User: How does a small helical binder grip a surface where oily side chains lie among charged ones? Covering the first risks stripping water from the second. The target is an antibiotic biosynthesis monooxygenase from Actinomycetota, possibly one domain of it.

Target sequence: MDPLYLVAVIKPKAEGAATVREFLDSMIAATRDEDGCEMYDLVVGDDDPSTWLMIEKWSSREHWDAHMVTPHVAKGNEALAGLLREPTELRFYSAK

Starting minibinder: SLYEIYRRSPYAERLARSPKLRQAAREVLEFVESAAEKGEDLYADAYEKLLEILRKYRIEDPQDRLLLMEFMQYLFVRAEKELEARR

Structure prediction before any mutation:
């Protein structure tokens, strides 16, 4: 199995940023307990603090696919829908 | 109903763009409806069912696979709200 790396680009509205952060903290805890989750870290851009990145590593693409249909992801995406400046962008990478 | 929610959703137009994708989406909807009607854990077997549907309709394009995953997420949340409204 090849590991999967991805970055989720999250752009909270200023008014919703605290709420988005609280929700992401909860989702991080649940996600880190999932099979195949090797890294799930929220980071912020020093040059643009209004854009956040979720840096993720999974043991395989299949592990990430399973993650996508969990309750914490489904509820999280619904809760965030009105709080973002644009939909979350997913960027996928492979190890070299 | 979940069907009415689906028809009004941002997914209806995107999922209708091919017969294979429309058929796969119908089966996703039926799975979520069935689980909700039986009072079952909506998320149990979700991944296995998704894989079954993707294979059955030969949904191979990564964007189409992601769309169906997002649609399933959307339905789970609405099905939970519908179950809570019955209380």
């Amino acid at each position: 199995m090849d590991p999967l790396y991805l970055v989720a680009v999250i752009k909270p509205k200023a008014e919703g940023a605290a709420t988005v952060r609280e929700f992401l903290d909860s989702m991080i805890a649940a996600t880190r307990d999932e099979d195949g989750c090797e890294m799930y870290d929220l980071v912020v851009g020093d040059d643009d603090p209004s854009t956040w990145l979720m840096i993720e590593k999974w043991s395989s693409r299949e592990h990430w696919d399973a993650h996508m249909v969990t309750p914490h992801v489904a509820k999280g995406n619904e809760a965030l829908a009105g709080l973002l400046r644009e939909p979350t962008e997913l960027r996928f990478y492979s190890a070299k | 109903s979940l069907y009415e929610i689906y028809r009004r959703s941002p997914y209806a137009e995107r999922l209708a763009r091919s017969p294979k994708l429309r058929q796969a989406a119908r089966e996703v909807l039926e799975f979520v409806e069935s689980a909700a009607e039986k009072g079952e854990d909506l998320y149990a077997d979700a991944y296995e069912k998704l894989l079954e549907i993707l294979r059955k309709y030969r949904i191979e394009d990564p964007q189409d696979r992601l769309l169906l995953m997002e649609f399933m997420q959307y339905l789970f949340v609405r099905a939970e709200k519908e179950l809570e409204a019955r209380r």

Advisor: It needs nonpolar surface against the oily parts of this mostly helical site, and partners for the polar groups it covers. All structures and binding effects here are computed, not measured.

User: What does A46F do in the binder's fourth helix?

Advisor: This mutant underperforms in silico against the parent, meaning the best design so far. Binder A46 rests against target V69, and with phenylalanine there is no reliable pose. The ring probably needs more room than this spot offers.

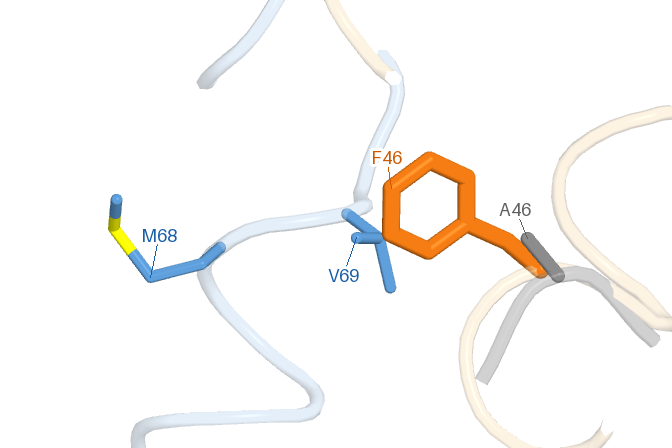
A46F laid onto the parent's pose near target M68 and V69, with the old side chain gray, the new one orange and target residues blue. The close-ups each come from a single predicted structure, whose polar contacts are dashed; some don't hold up in repeat predictions, and the text doesn't count them.

User: And Y47N, next door?

Advisor: It is inferior by the score. Binder Y47 lies against target D65 and A66, while the mutant cannot be placed with confidence. A short polar amide may give up the ring's packing without offering anything in return.

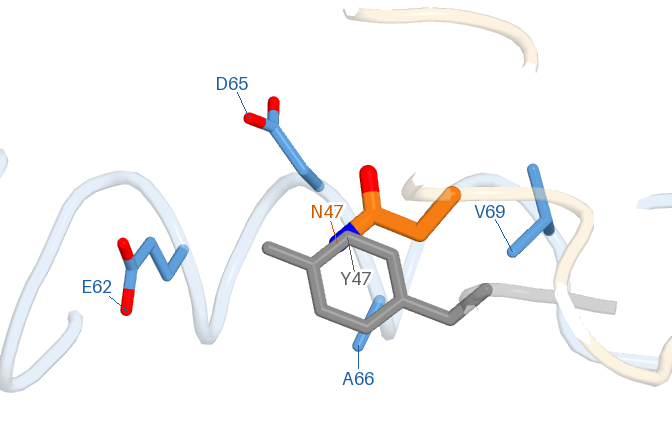
Y47N beside target E62, D65, A66 and V69.

User: What about Q73Y, in the fifth helix?

Advisor: The substitution is predicted to destabilize the complex. Binder Q73 hydrogen-bonds to target N77 and the backbone of M68, and touches M68 and A74. The mutant's pose is uncertain, but a rigid ring seems unlikely to reproduce the amide's bonding geometry.

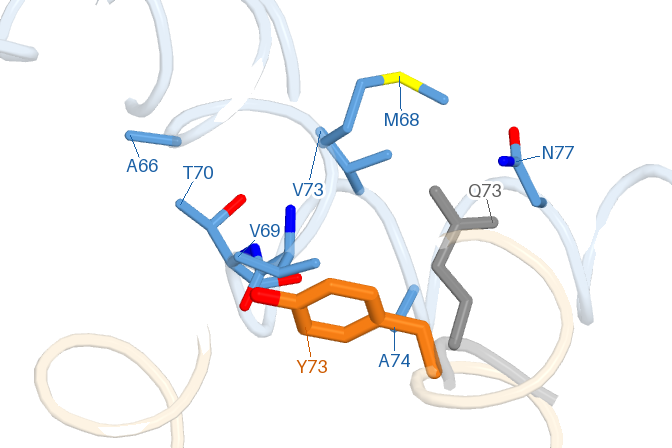
Q73Y laid onto the parent's pose, near target M68, A74 and N77.

User: How does R14M+Y47G fare?

Advisor: It outperforms the parent in silico, and both substitutions carry forward. Binder position 14, in the second helix, has no lasting target contact before or after. G47 gives up tyrosine's packing and only grazes target A66 and V69, but binder L50 now meets target V69, and binder L51 meets target E62. Removing the side chain may let the helix settle closer than asparagine would, though neither substitution is tested alone.

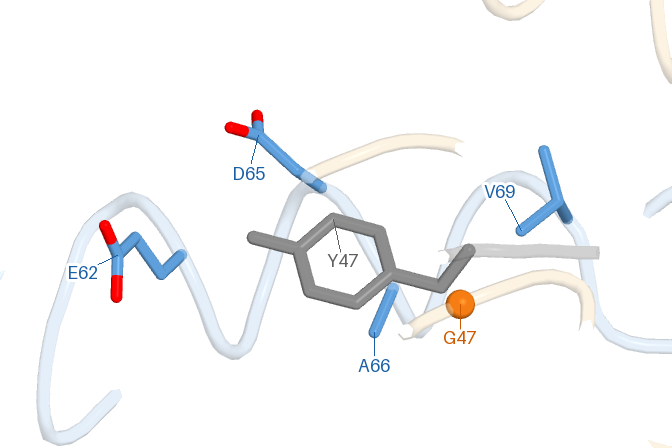
Y47G with target E62, D65, A66 and V69.

User: What happens with E70Y in the fifth helix?

Advisor: This mutant is far more likely to bind, by the model, and becomes the parent. Binder E70 has no steady partner, whereas Y70 lies against target M68, and binder L66 gains contact with target W64. Aromatic rings pair well with methionine, so tyrosine plausibly extends the nonpolar interface.

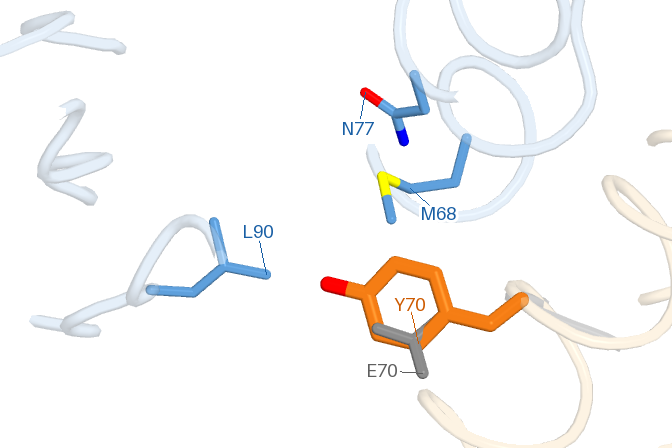
E70Y with target M68, N77 and L90.

User: And Y43F, in a binder loop?

Advisor: By the score, it is far inferior. Binder Y43 touches target T70, P71 and A74, while F43 keeps T70 and P71 but loses A74. Only the hydroxyl is removed, and this modest change in contacts does not fully explain so large a drop.

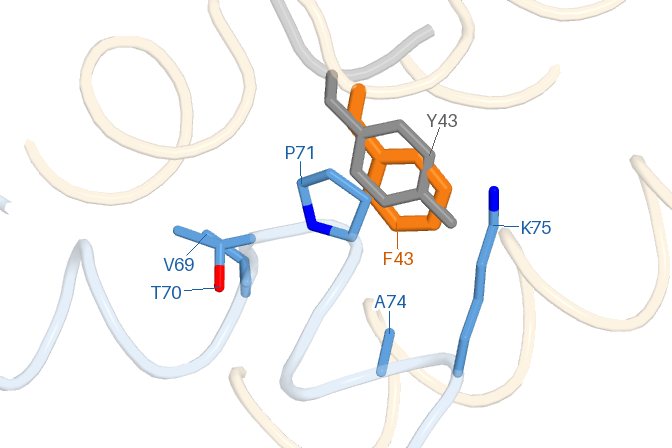
Y43F near target T70, P71, A74 and K75.

User: What does L50K do in the fourth helix?

Advisor: It is predicted to destabilize the complex severely. Binder L50 covers target V69, and the mutant has no dependable placement. Burying a charge against valine would be costly, which may be the cause.

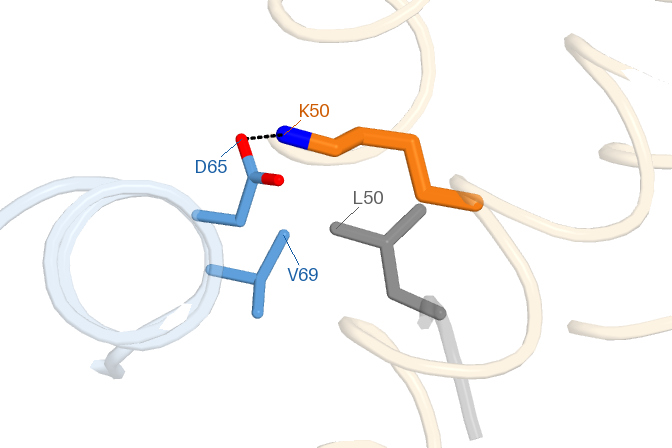
L50K beside target D65 and V69.

User: And L50N at the same position?

Advisor: The mutant underperforms in silico. Binder N50 still touches target V69 and adds a hydrogen bond to the backbone of target D65. That bond apparently fails to repay the loss of leucine's nonpolar surface, which fits the lysine result.

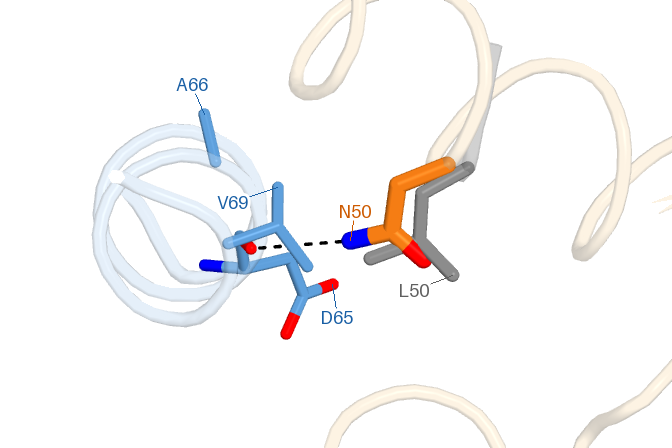
L50N with target D65, A66 and V69.

User: How about G47T+R65K?

Advisor: Binding is much less likely, by the model. In the parent, G47 brushes target A66 and V69, and binder R65, in the fifth helix, forms a salt bridge with target D65. The mutant's pose is unresolved. Threonine might crowd the interface, or lysine might bridge less well, but their effects cannot be separated.

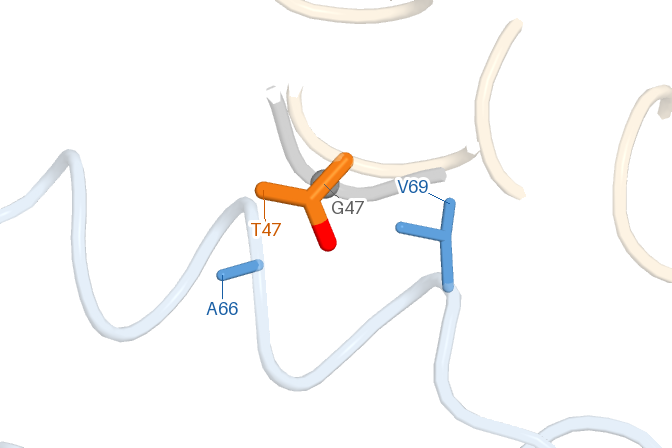
G47T next to target A66 and V69.

User: What does Q73F give?

Advisor: It underperforms by a wide margin in silico. Binder Q73 still bonds to target N77 and the M68 backbone in the parent, and phenylalanine's side chain can make neither bond. No trustworthy pose emerges, as with tyrosine, suggesting that this spot suits a slim polar group.

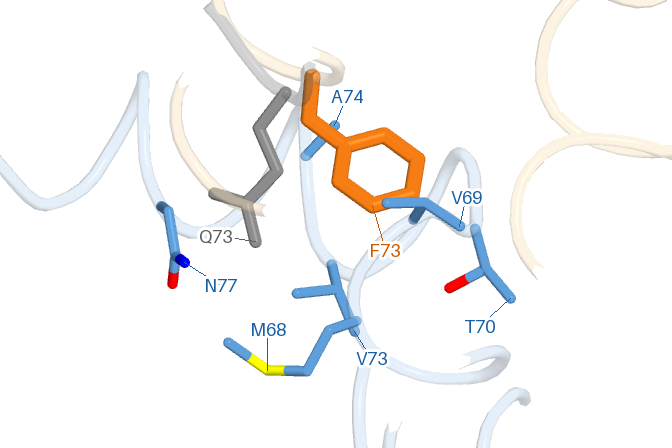
Q73F laid onto the parent's pose, near target M68, A74 and N77.

User: And L66V+R78H, both in the fifth helix?

Advisor: The pair is far inferior by the score. Binder L66 nestles against target W64 and L90, while binder R78 pairs with target E78. The mutant cannot be positioned reliably. Valine has less reach and histidine is mostly uncharged, so either or both could be responsible.

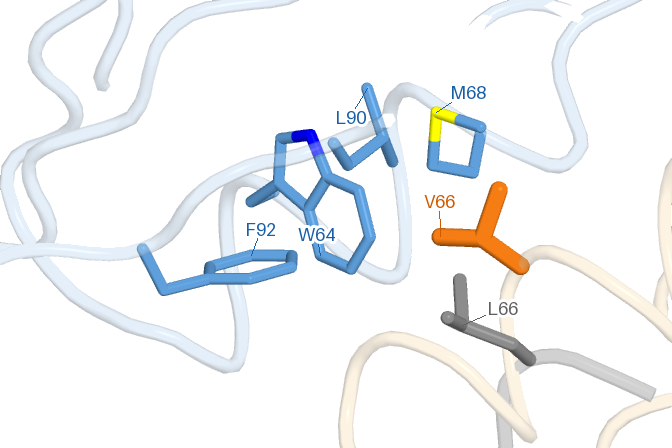
L66V with target W64, M68, L90 and F92.

User: What about V77A in that helix?

Advisor: A large destabilization of the complex is predicted. Binder V77 sits against target A74 and E78, and with alanine the arrangement becomes uncertain. Trimming the branched side chain probably leaves a gap between the helices.

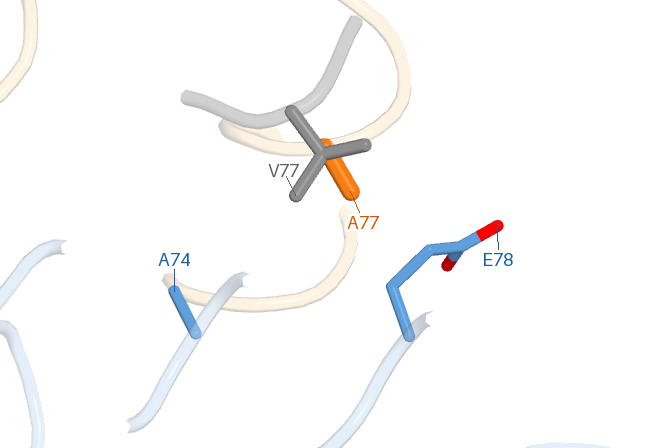
V77A beside target A74 and E78.

User: How does E80Y do, a turn further along?

Advisor: By the model, this mutant is far less likely to bind. Binder E80 makes a salt bridge with target K75, which neutral tyrosine cannot replace, and no convincing pose results. The same exchange helps at binder position 70, perhaps because that glutamate has no partner to lose.

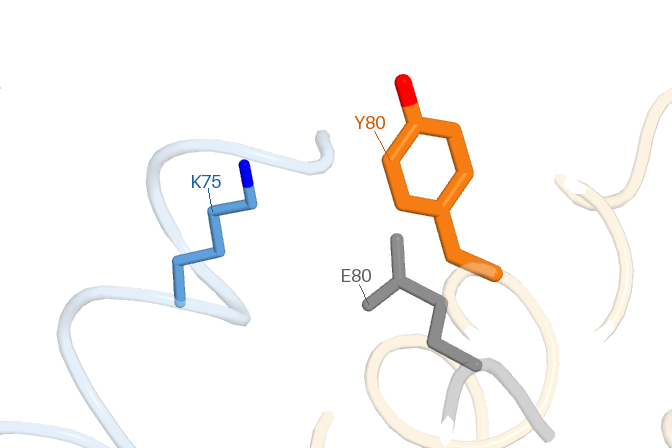
E80Y with target K75.

User: What happens with Y70Q?

Advisor: It is inferior to the parent by the score. Binder Y70 leans on target M68, whereas Q70 makes no persistent contact. Glutamine is also uncharged, so the gain from E70Y seems to involve the ring's packing as well as any benefit of removing a charge.

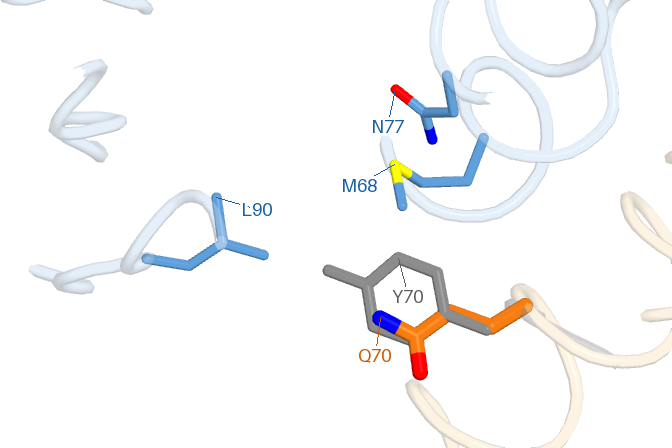
Y70Q near target M68, N77 and L90.

User: And L66Y+Y70I?

Advisor: This mutant underperforms heavily in silico. Binder Y66 keeps target L90 but trades W64 for M68, while binder I70 loses the tyrosine's hold on M68. A ring at 66 apparently cannot stand in for the parent's arrangement, although each substitution's share is unknown.

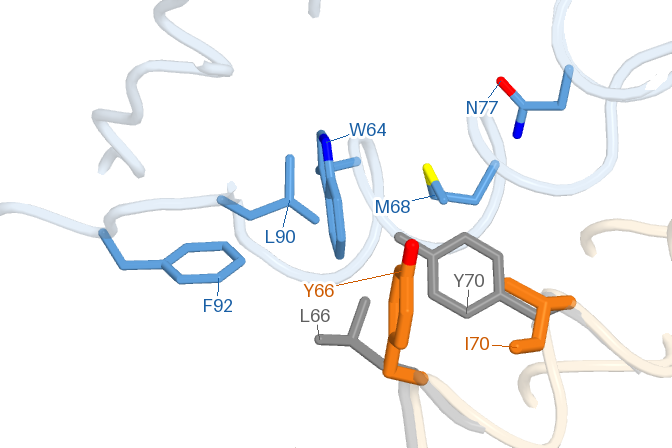
L66Y+Y70I with target W64, M68, N77, L90 and F92.

User: What does F76L do in the fifth helix?

Advisor: It is superior by the score and becomes the parent. Both residues only skim target V69, but neighboring binder V77 gains contact with target K75. The smaller side chain may let the helix seat more snugly, an indirect effect.

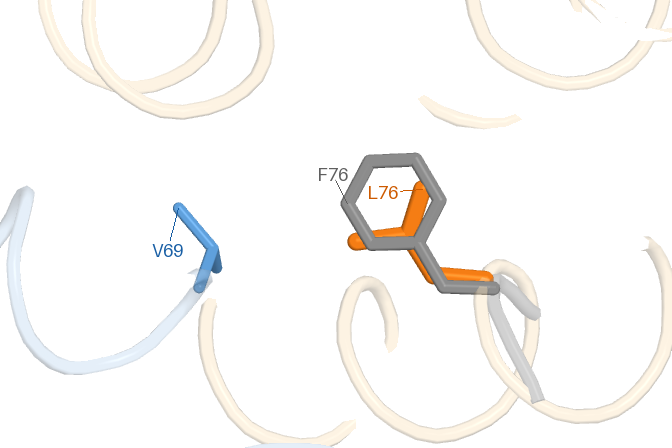
F76L beside target V69.

User: And Q23K, in the third helix?

Advisor: The score is essentially unchanged, so the parent stays. Neither glutamine nor lysine keeps contact with the target, consistent with a binder position away from the interface.

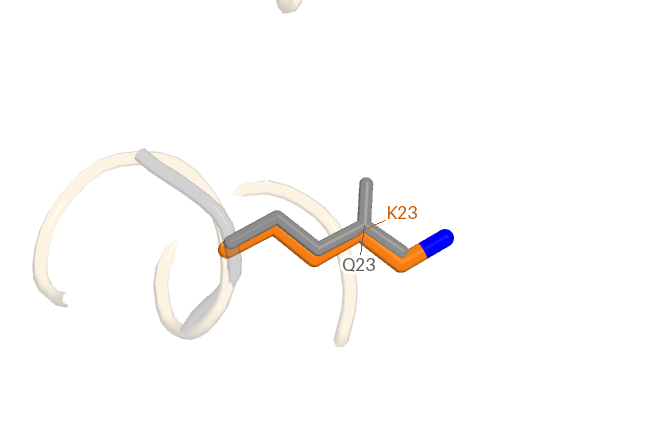
Q23K, with no target residue close enough to draw.

User: Which design comes out best overall?

Advisor: The one carrying R14M+Y47G+E70Y+F76L, which far outperforms the start in silico and has a confidently predicted interface.

Its sequence: SLYEIYRRSPYAEMLARSPKLRQAAREVLEFVESAAEKGEDLYADAGEKLLEILRKYRIEDPQDRLLLMYFMQYLLVRAEKELEARR

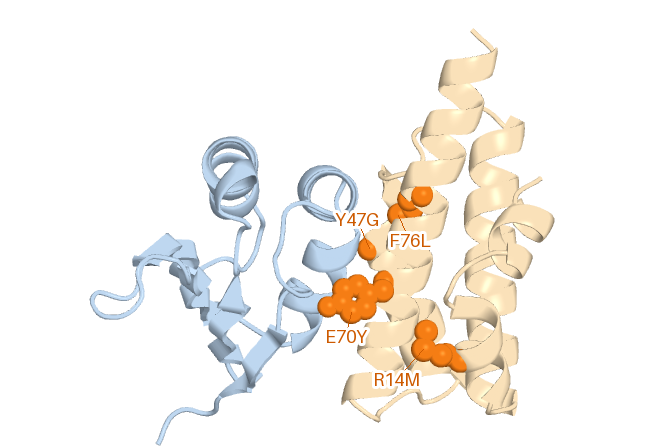
The final complex, with the target pale blue, the binder pale orange and side chains that differ from the start as orange spheres.

User: What does this target want from a binder?

Advisor: The predictions favor a closely fitted nonpolar center. Binder A46, L50 and M72 surround target V69. Binder L66, M69 and Y70 cover the patch formed by target W64, M68 and L90. Position 46 does better small, 50 nonpolar and 70 aromatic, while M69 and M72 are supported by modeled contacts alone. Further along, binder Y43 lies over target T70 and P71, and binder V77 supplies branched bulk against target A74, K75 and E78. Glycine at binder 47 and leucine at 76 may help by leaving room for their neighbors.

The favored polar groups have specific partners. Binder Q73 bonds to target N77 and the M68 backbone, and binder E80 pairs with target K75. Positive binder residues meet the target's acids: R55 with E62, R65 with D65 despite the like charge of target R61 nearby, and R78 and K81 with E78. None of these positive residues is tested alone.

The predictions argue against rings at binder 46 or 73, polar residues at 50 in place of leucine, giving up tyrosine at 43 or 70, shrinking 77, and trading the acid at 80 for a ring.